Interviewer: The target is a cytosolic protein from Bacillaceae, possibly a single domain of it: MNRFKKQCETSDNHKEPELRTRYYKANFQQVFQTVEKILGTDPSVTVVSISSEHGEISAETHDGIPAFLVVTVITLRPYETAVDILLSSEKFYIAGAYPIIKNKVSDLYSKLGESLPAAGSGKYGN

The starting binder is a nanobody, numbered sequentially along its chain: QVQLVESGGGLVQAEGSLRLSCLVSGDTSRVFYLGWYRQAPGKQREFVARITSFGAIRYADSVRGRFTISKDNSKKTLYLQMGSLQPEDTAVYYCRLRSYNDYWGQGTQVTVSS

Predicted starting complex, target first:
Amino acid sequence: MNRFKKQCETSDNHKEPELRTRYYKANFQQVFQTVEKILGTDPSVTVVSISSEHGEISAETHDGIPAFLVVTVITLRPYETAVDILLSSEKFYIAGAYPIIKNKVSDLYSKLGESLPAAGSGKYGN
Amino acid sequence: QVQLVESGGGLVQAEGSLRLSCLVSGDTSRVFYLGWYRQAPGKQREFVARITSFGAIRYADSVRGRFTISKDNSKKTLYLQMGSLQPEDTAVYYCRLRSYNDYWGQGTQVTVSS
Repeated sequence: MNRFKKQCETSDNHKEPELRTRYYKANFQQVFQTVEKILGTDPSVTVVSISSEHGEISAETHDGIPAFLVVTVITLRPYETAVDILLSSEKFYIAGAYPIIKNKVSDLYSKLGESLPAAGSGKYGN
Repeated sequence: QVQLVESGGGLVQAEGSLRLSCLVSGDTSRVFYLGWYRQAPGKQREFVARITSFGAIRYADSVRGRFTISKDNSKKTLYLQMGSLQPEDTAVYYCRLRSYNDYWGQGTQVTVSS
């Protein structure tokens, strides 16, 4: 069944290169704190939960298309930390939600890249 | 509203295999991903593997190549096939369902003897 996509998620195997999981040359705490700061200082974002134990922050986004955000931070090696982003809209939009939520995902990666040294993308994909 | 029940744990010798199952009951209409975590005595719970609703898979580096996550939507069951088990894999393994809410099972013990 083909529907307008209301969810955008990153993955190592994502067909769209800009949505492949991004890796940073930083430890867990450095990456996680950067995500917290970016989300905590964005007036269009309301943080719902922060779990450093599970490497996860969830939030509601309110600009444009309201959506639910889950950011996952997973350290694979010292100074190799992956960030995955999932953004899901509940509502139907006539113009289609996907281009807008995809841009929000890309924007979050762009902000992370301003603060953290890159270590690649899609590293463990086929 | 969601319940998770793990099974398949037990005692196995090093280099052995086990398959864990997690039966999901309740409302699964908005599942973002399912996953496995583990907690060894005296350690924090750590990520093992996850699979998203679209089938994207991620493993912890320590289990890549040895463990396989899969799901069977018709049986509402998440699996973790664990091969080449080592004593360091000894832990309680937890099933997790992430939706708008965060659900965890009660865990199943895996013990790998040398």

Where do they meet?

Designer: Mostly on the target's strands, where Phe68, Val70, Ile74 and Leu86 offer hydrophobic surface. Acidic Glu9, Asp12, Glu56, Asp84 and Glu90 also line the site. All structures and outcomes here are computed, and none is measured.

Interviewer: Take Thr52Gly + Phe54Tyr in the binder's CDR2. Thr52 hydrogen-bonds to the target's Glu9, and Phe54 rests against Gln7 and Glu9.

Designer: The pair is predicted to be advantageous and becomes the current lead. Gly52 only grazes Glu9, while Tyr54 lies against Lys5 and Gln7. Glycine may let the loop settle differently, but neither swap can be credited alone.

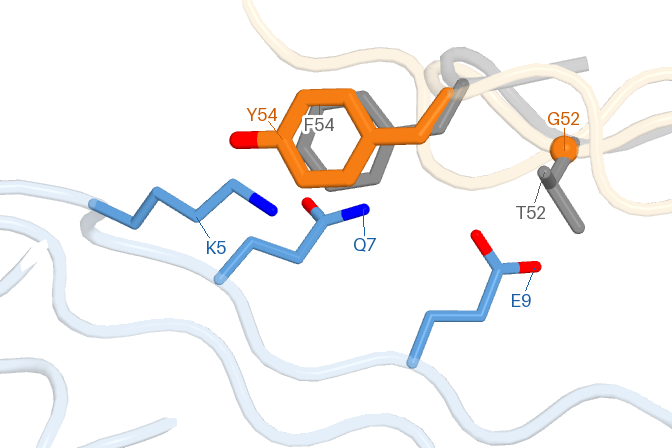
Thr52Gly + Phe54Tyr near target Lys5, Gln7 and Glu9, with old side chains gray, new ones orange and target residues blue. In every panel, a dashed line is a polar contact in that particular model; some don't hold up in repeat predictions, and the text doesn't count them.

Interviewer: What about Arg50Gln + Tyr100His? Arg50 in CDR2 hydrogen-bonds to the target's Thr72; Tyr100 in CDR3 packs against Phe68 and Glu90, hydrogen-bonding to the latter.

Designer: Expected affinity falls sharply. His100 keeps the Phe68 contact and the hydrogen bond, but Gln50 finds no stable partner. Losing arginine's reach and charge is a plausible cause, though histidine may contribute.

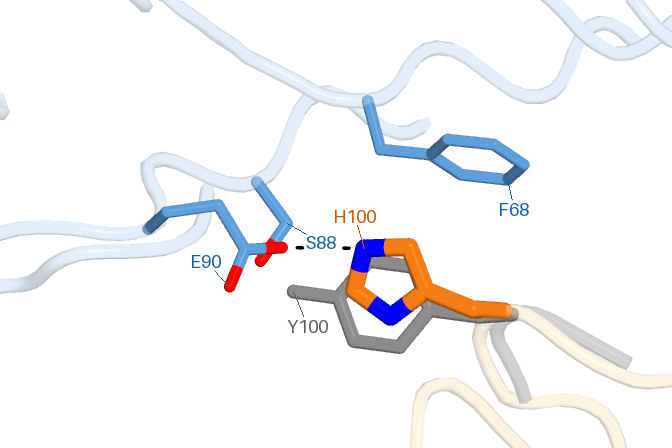
Tyr100His with target Phe68, Ser88 and Glu90.

Interviewer: Phe32 in CDR1 sits against the target's Phe68, Val70, Leu86 and Ser88. How does Phe32Ala fare?

Designer: It is predicted to be severely damaging. Of those partners, Ala32 reaches only Leu86. A methyl group probably leaves the hydrophobic patch poorly covered.

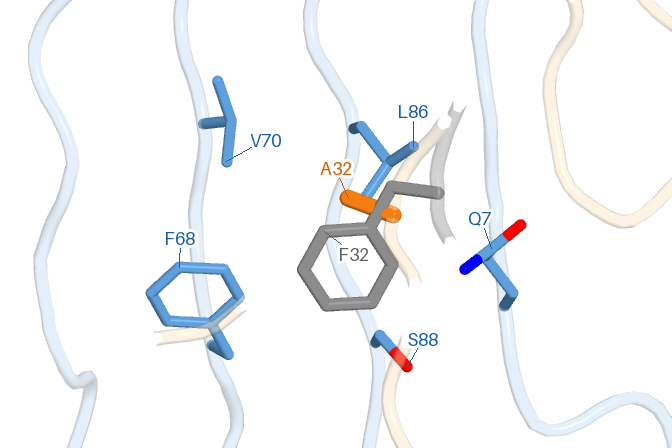
Phe32Ala with target Gln7, Phe68, Val70, Leu86 and Ser88.

Interviewer: And Arg50Thr + Tyr54Thr, replacing the residue on the target's Thr72 and the ring against Lys5 and Gln7?

Designer: This variant is expected to reduce affinity greatly. No reliable binding arrangement emerges, so contacts cannot explain it.

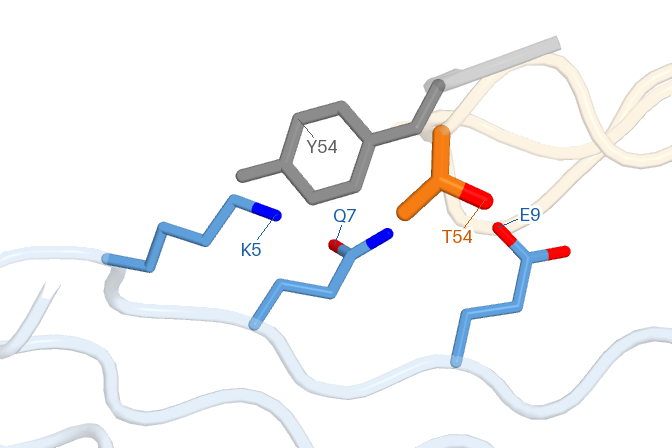
Tyr54Thr overlaid on the earlier design's pose, with target Lys5, Gln7 and Glu9.

Interviewer: Consider Tyr33Lys + Tyr54His. Tyr33 in CDR1 hydrogen-bonds to the target's Glu56, and Tyr54 lies on Lys5 and Gln7.

Designer: Together they are predicted to be very damaging. Lys33 hydrogen-bonds to Thr72, and His54 retains only Gln7. The binder's Arg50 loses its own Thr72 bond and Phe32 loses Val70, so lysine may disturb its neighbours.

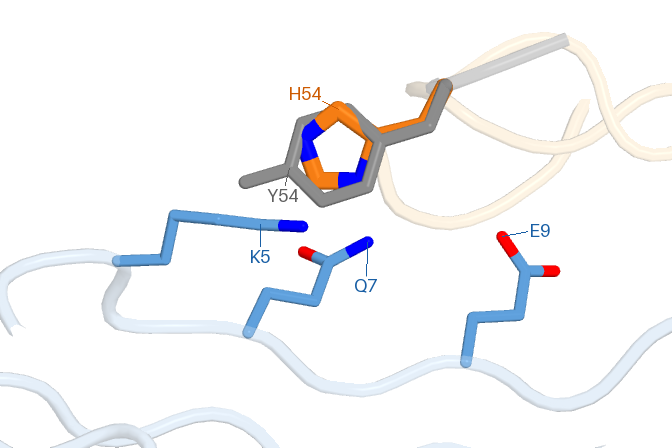
Tyr54His with target Lys5, Gln7 and Glu9.

Interviewer: What does Phe32Leu do at the target's Phe68, Val70, Leu86 and Ser88?

Designer: It is predicted to be tolerated, with little change, and the current lead stays. Leu32 still spans Phe68 and Leu86, suggesting that sufficient hydrophobic bulk can stand in for a ring.

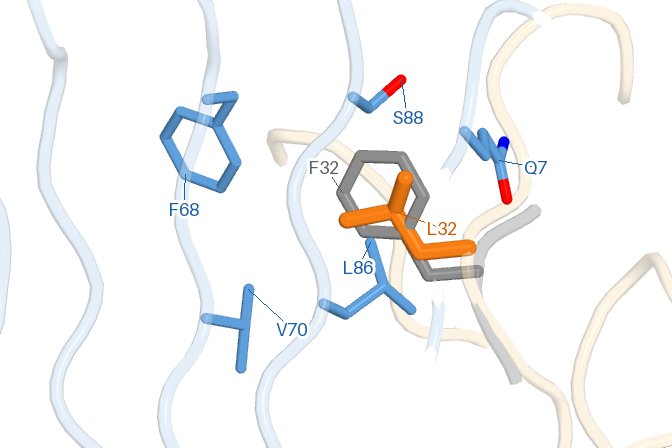
Phe32Leu with target Gln7, Phe68, Val70, Leu86 and Ser88.

Interviewer: Now Arg58Leu + Arg98Met. Arg58 in CDR2 forms salt bridges with the target's Asp12 and Asp84, hydrogen-bonds to Thr21 and Tyr23, and leans on Ile74. Arg98 in CDR3 pairs with Glu56 and hydrogen-bonds to Ser58.

Designer: A large drop in affinity is expected. Leu58 keeps only Ile74, and Met98 rests on Val70. Hydrophobic contact apparently cannot replace these polar networks, though the two losses cannot be separated.

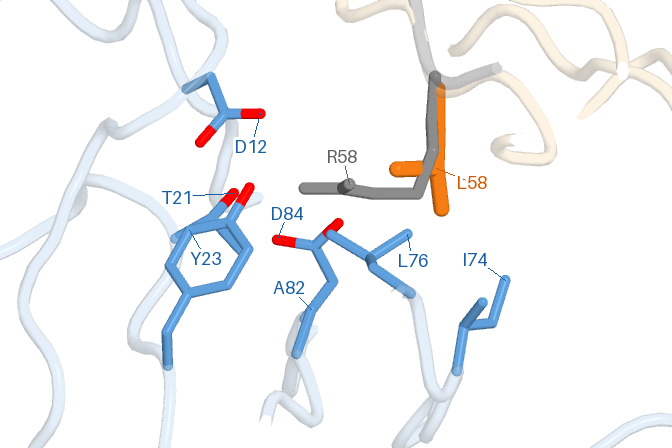
Arg58Leu with target Asp12, Thr21, Tyr23, Ile74, Leu76, Ala82 and Asp84.

Interviewer: Arg96 in CDR3 also forms a salt bridge with the target's Glu56. What happens with Arg96His?

Designer: The swap is predicted to be highly damaging, and no dependable pose is found. Histidine is shorter and mostly neutral, so it may engage Glu56 poorly, but no modelled contacts confirm that.

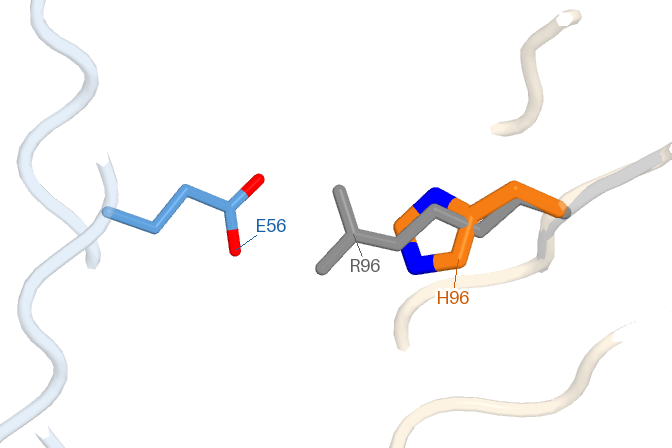
Arg96His overlaid on the earlier design's pose, with target Glu56.

Interviewer: How about Tyr54Asn + Tyr100Met? Tyr54 touches the target's Lys5 and Gln7, while Tyr100 touches Phe68 and hydrogen-bonds to Glu90.

Designer: This variant is expected to enhance affinity and becomes the current lead. Asn54 nestles against Glu9 with a backbone hydrogen bond, and Met100 keeps Phe68 but releases Glu90. The binder's Arg30 now packs against Glu90 and bonds to the Ser88 backbone, while Tyr33 trades Glu56 for Glu9. Either swap could drive the gain.

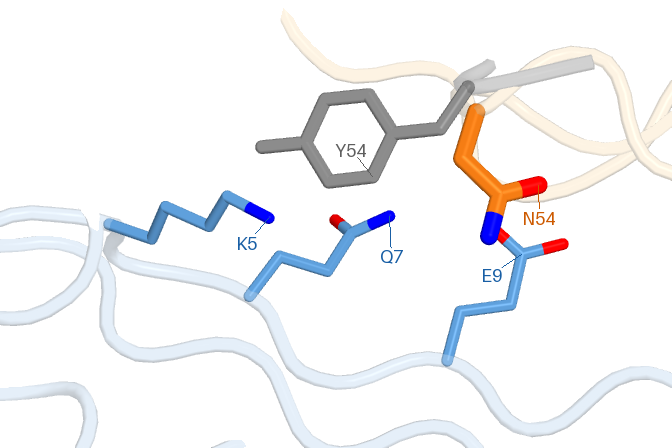
Tyr54Asn with target Lys5, Gln7 and Glu9.

Interviewer: Tyr33 now rests on the target's Glu9 and Leu86. What of Tyr33Leu?

Designer: Predicted affinity drops steeply. Leu33 merely brushes Glu9, Glu56, Val70 and Thr72, and the binder's Phe32 loses Val70. The larger ring probably fills this space and supports nearby contacts.

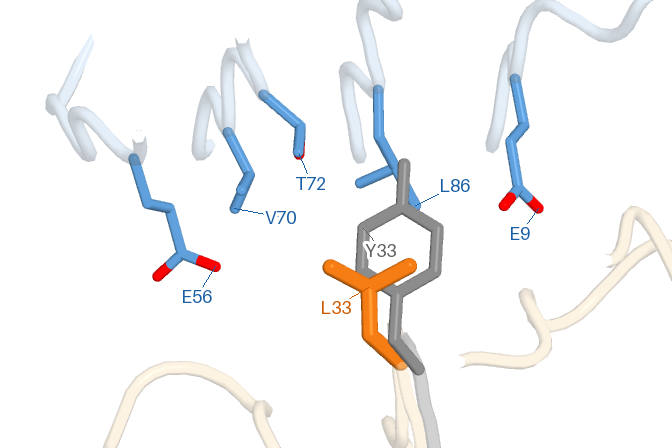
Tyr33Leu with target Glu9, Glu56, Val70, Thr72 and Leu86.

Interviewer: Take Asn54His + Arg58Met. Asn54 engages the target's Glu9, and Arg58 links Asp12, Asp84, Thr21, Tyr23 and Ile74.

Designer: The combination is predicted to be severely damaging and gives no trustworthy pose. Methionine cannot form arginine's salt bridges, which makes it a suspect, but histidine is not excluded.

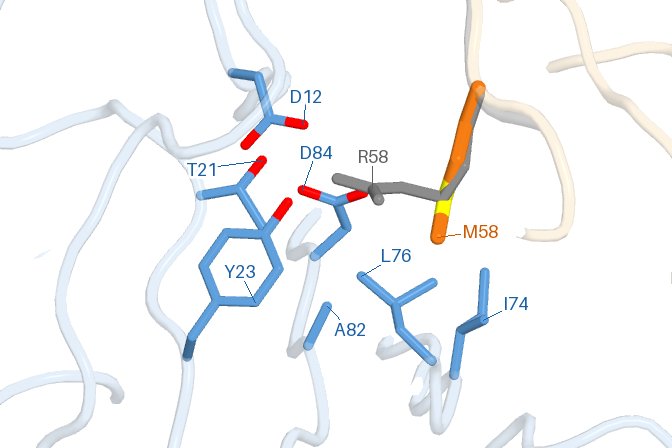
Arg58Met overlaid on the earlier design's pose, with target Asp12, Thr21, Tyr23, Ile74, Leu76, Ala82 and Asp84.

Interviewer: Arg30 in CDR1 hydrogen-bonds to the target's Ser88 and forms a salt bridge with Glu90. And Arg30Asn?

Designer: That is expected to reduce affinity. Asn30 only skims Lys6, and the binder's Tyr33 and Ser53 lose contacts with Glu9. Asparagine probably lacks the length and charge to hold this edge of the site.

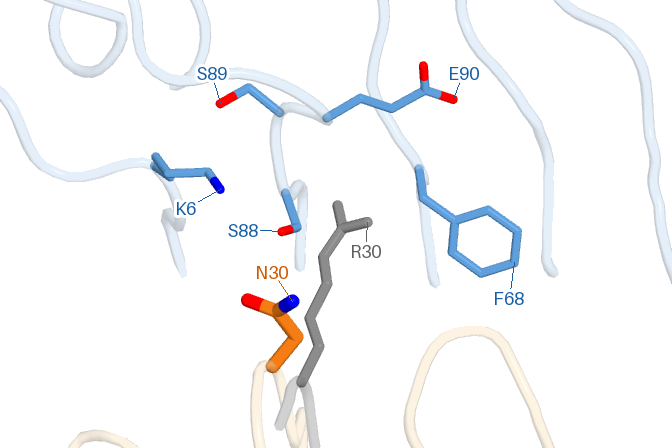
Arg30Asn with target Lys6, Phe68, Ser88, Ser89 and Glu90.

Interviewer: What about Arg50Pro + Ser53Gly in CDR2? Arg50 contacts the target's Thr72 and now pairs with Asp84; Ser53 hydrogen-bonds to Gln7 and Glu9.

Designer: The pair is predicted to be damaging, and the binder docks differently. Pro50 grazes Leu86, while the Gly53 backbone bonds to the target's His54. Removing both polar side chains may unseat the loop, as may proline's backbone constraint.

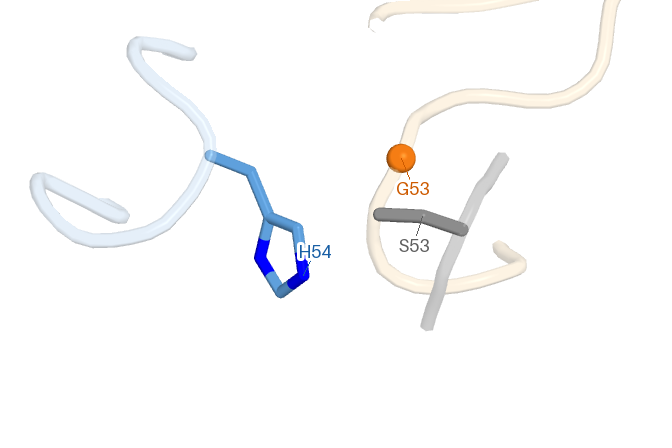
Ser53Gly with target His54, the old binder overlaid on the new pose.

Interviewer: Consider Phe32Tyr + Arg96Tyr. Phe32 covers the target's Phe68, Val70, Leu86 and Ser88, and Arg96 pairs with Glu56.

Designer: They are predicted to be tolerated, about level with the current lead, which stays. Tyr32 trades Val70 for Gln7. Tyr96 packs against and hydrogen-bonds to the target's His54 and Glu56. So that salt bridge seems replaceable, at least in this pairing, perhaps because tyrosine reaches farther than histidine.

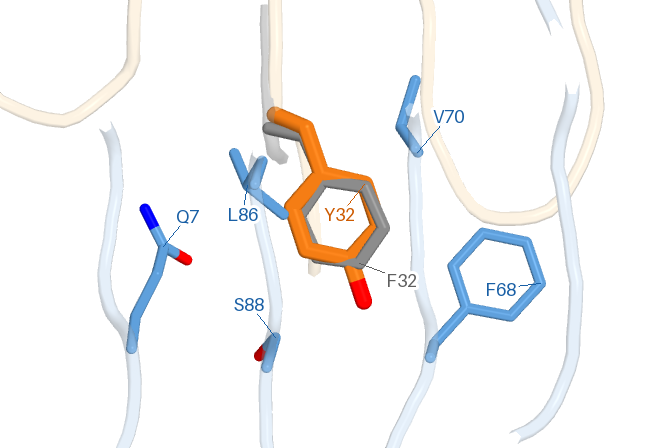
Phe32Tyr with target Gln7, Phe68, Val70, Leu86 and Ser88.

Interviewer: Ala56 in CDR2 makes only glancing contact with the target's Glu9 and Ser11. How does Ala56Gly fare?

Designer: It is predicted to be advantageous and is carried forward as the current lead. Gly56 lightly brushes Ser11 and Asn13, which does not explain the gain. Extra room or backbone freedom might.

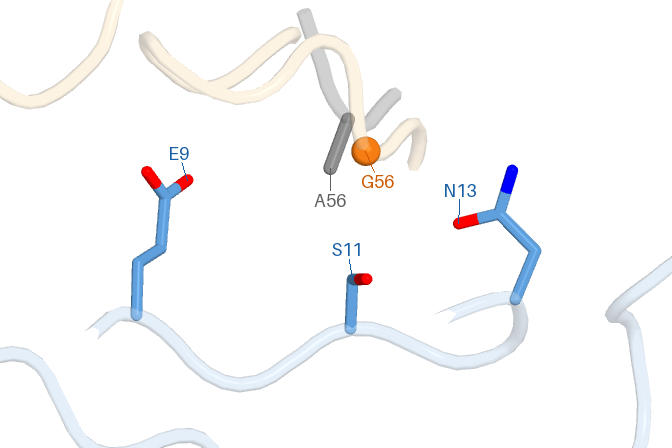
Ala56Gly with target Glu9, Ser11 and Asn13.

Interviewer: And Gly56Leu, at that light contact with the target's Ser11 and Asn13?

Designer: Leucine is expected to reduce affinity substantially. It presses on Ser11, while the binder's Ser53 loses its backbone bond to Glu9 and Tyr33 leaves Leu86. Bulk here probably pushes the loop out of place.

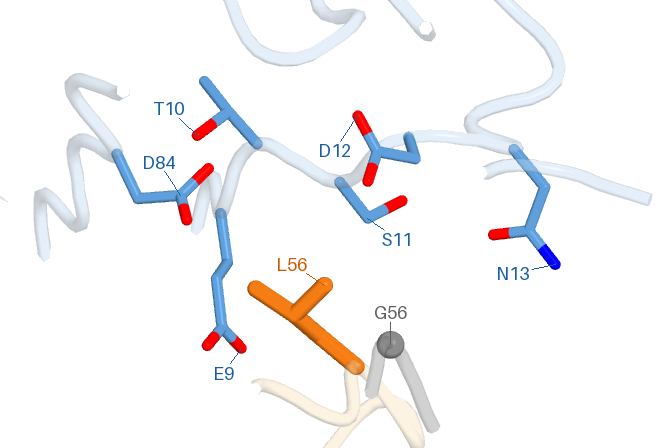
Gly56Leu with target Glu9, Thr10, Ser11, Asp12, Asn13 and Asp84.

Interviewer: What does Phe32Val do where the ring meets the target's Phe68, Val70, Leu86 and Ser88?

Designer: It is predicted to be strongly damaging. Like alanine, valine keeps only Leu86. Leucine and tyrosine both reach Phe68, so hydrophobicity without enough length appears insufficient.

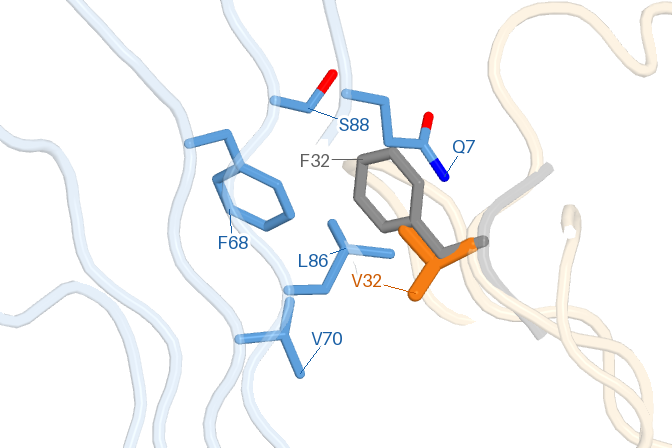
Phe32Val with target Gln7, Phe68, Val70, Leu86 and Ser88.

Interviewer: Take Phe32Ser + Arg58Val, changing that same ring and the arginine bridging the target's Asp12 and Asp84.

Designer: Expected affinity is far lower, with no credible pose to inspect. Both the hydrophobic bulk and the charge are gone, and either loss might suffice.

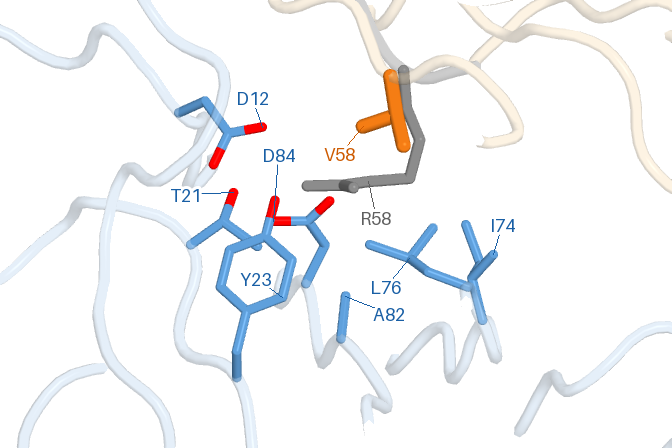
Arg58Val overlaid on the earlier design's pose, with target Asp12, Thr21, Tyr23, Ile74, Leu76, Ala82 and Asp84.

Interviewer: How about Arg30Leu + Ser53Asp? Arg30 holds the target's Ser88 and Glu90, and Ser53 hydrogen-bonds to Gln7 and Glu9.

Designer: This variant is predicted to be damaging. Leu30 touches Lys5 and Glu90 without polar bonds, and Asp53 keeps only a backbone bond to Glu9. The lost salt bridge and a new negative charge near Glu9 could both contribute.

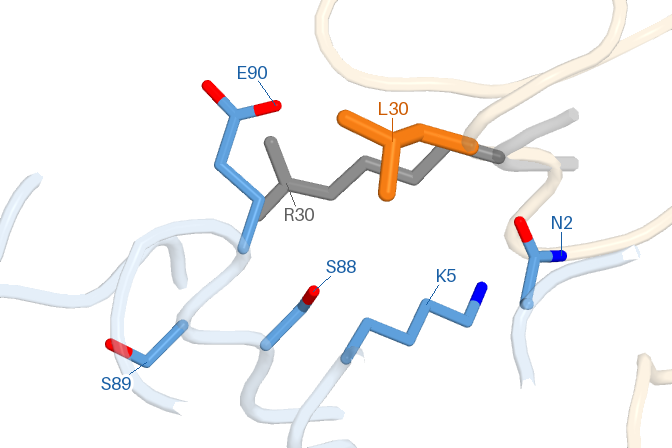
Arg30Leu with target Asn2, Lys5, Ser88, Ser89 and Glu90.

Interviewer: Which design comes out best overall?

Designer: The one carrying Thr52Gly + Phe54Asn + Ala56Gly + Tyr100Met. Its modelled interface is confident, and it is expected to have much higher affinity than the start: QVQLVESGGGLVQAEGSLRLSCLVSGDTSRVFYLGWYRQAPGKQREFVARIGSNGGIRYADSVRGRFTISKDNSKKTLYLQMGSLQPEDTAVYYCRLRSMNDYWGQGTQVTVSS

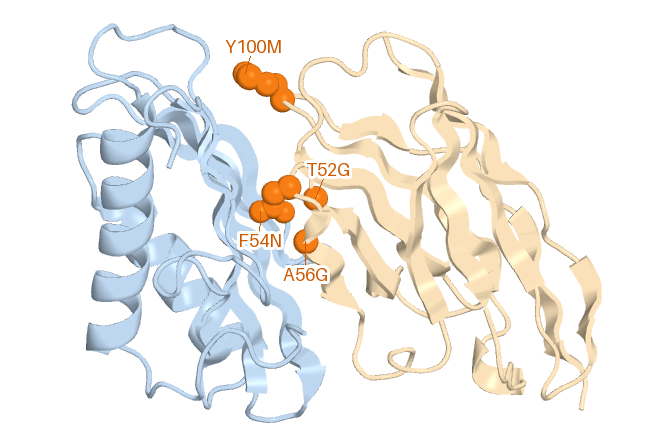
The whole final complex, with the target pale blue, the binder pale orange and side chains differing from the start as orange spheres.

Interviewer: What does this target want from a binder?

Designer: The predictions favor a large hydrophobic side chain at binder position 32, reaching the target's Phe68 and Leu86, with tyrosine beside it at 33. They favor arginines facing the target's acids: Arg30 at Glu90, Arg50 at Asp84, Arg58 at Asp12 and Asp84, and Arg96 and Arg98 at Glu56. The evidence for 50, 58 and 98 comes only from paired swaps, and tyrosine can serve at 96 alongside Tyr32.

Near the target's Glu9 and Ser11, they favor a compact CDR2, with Gly56 best supported and Gly52, Ser53 and Asn54 alongside it. Met100 keeps the contact with Phe68. They disfavor small residues at 32, leucine at 33, histidine at 96, bulk at 56, and trading the arginines' polar networks for purely hydrophobic contact.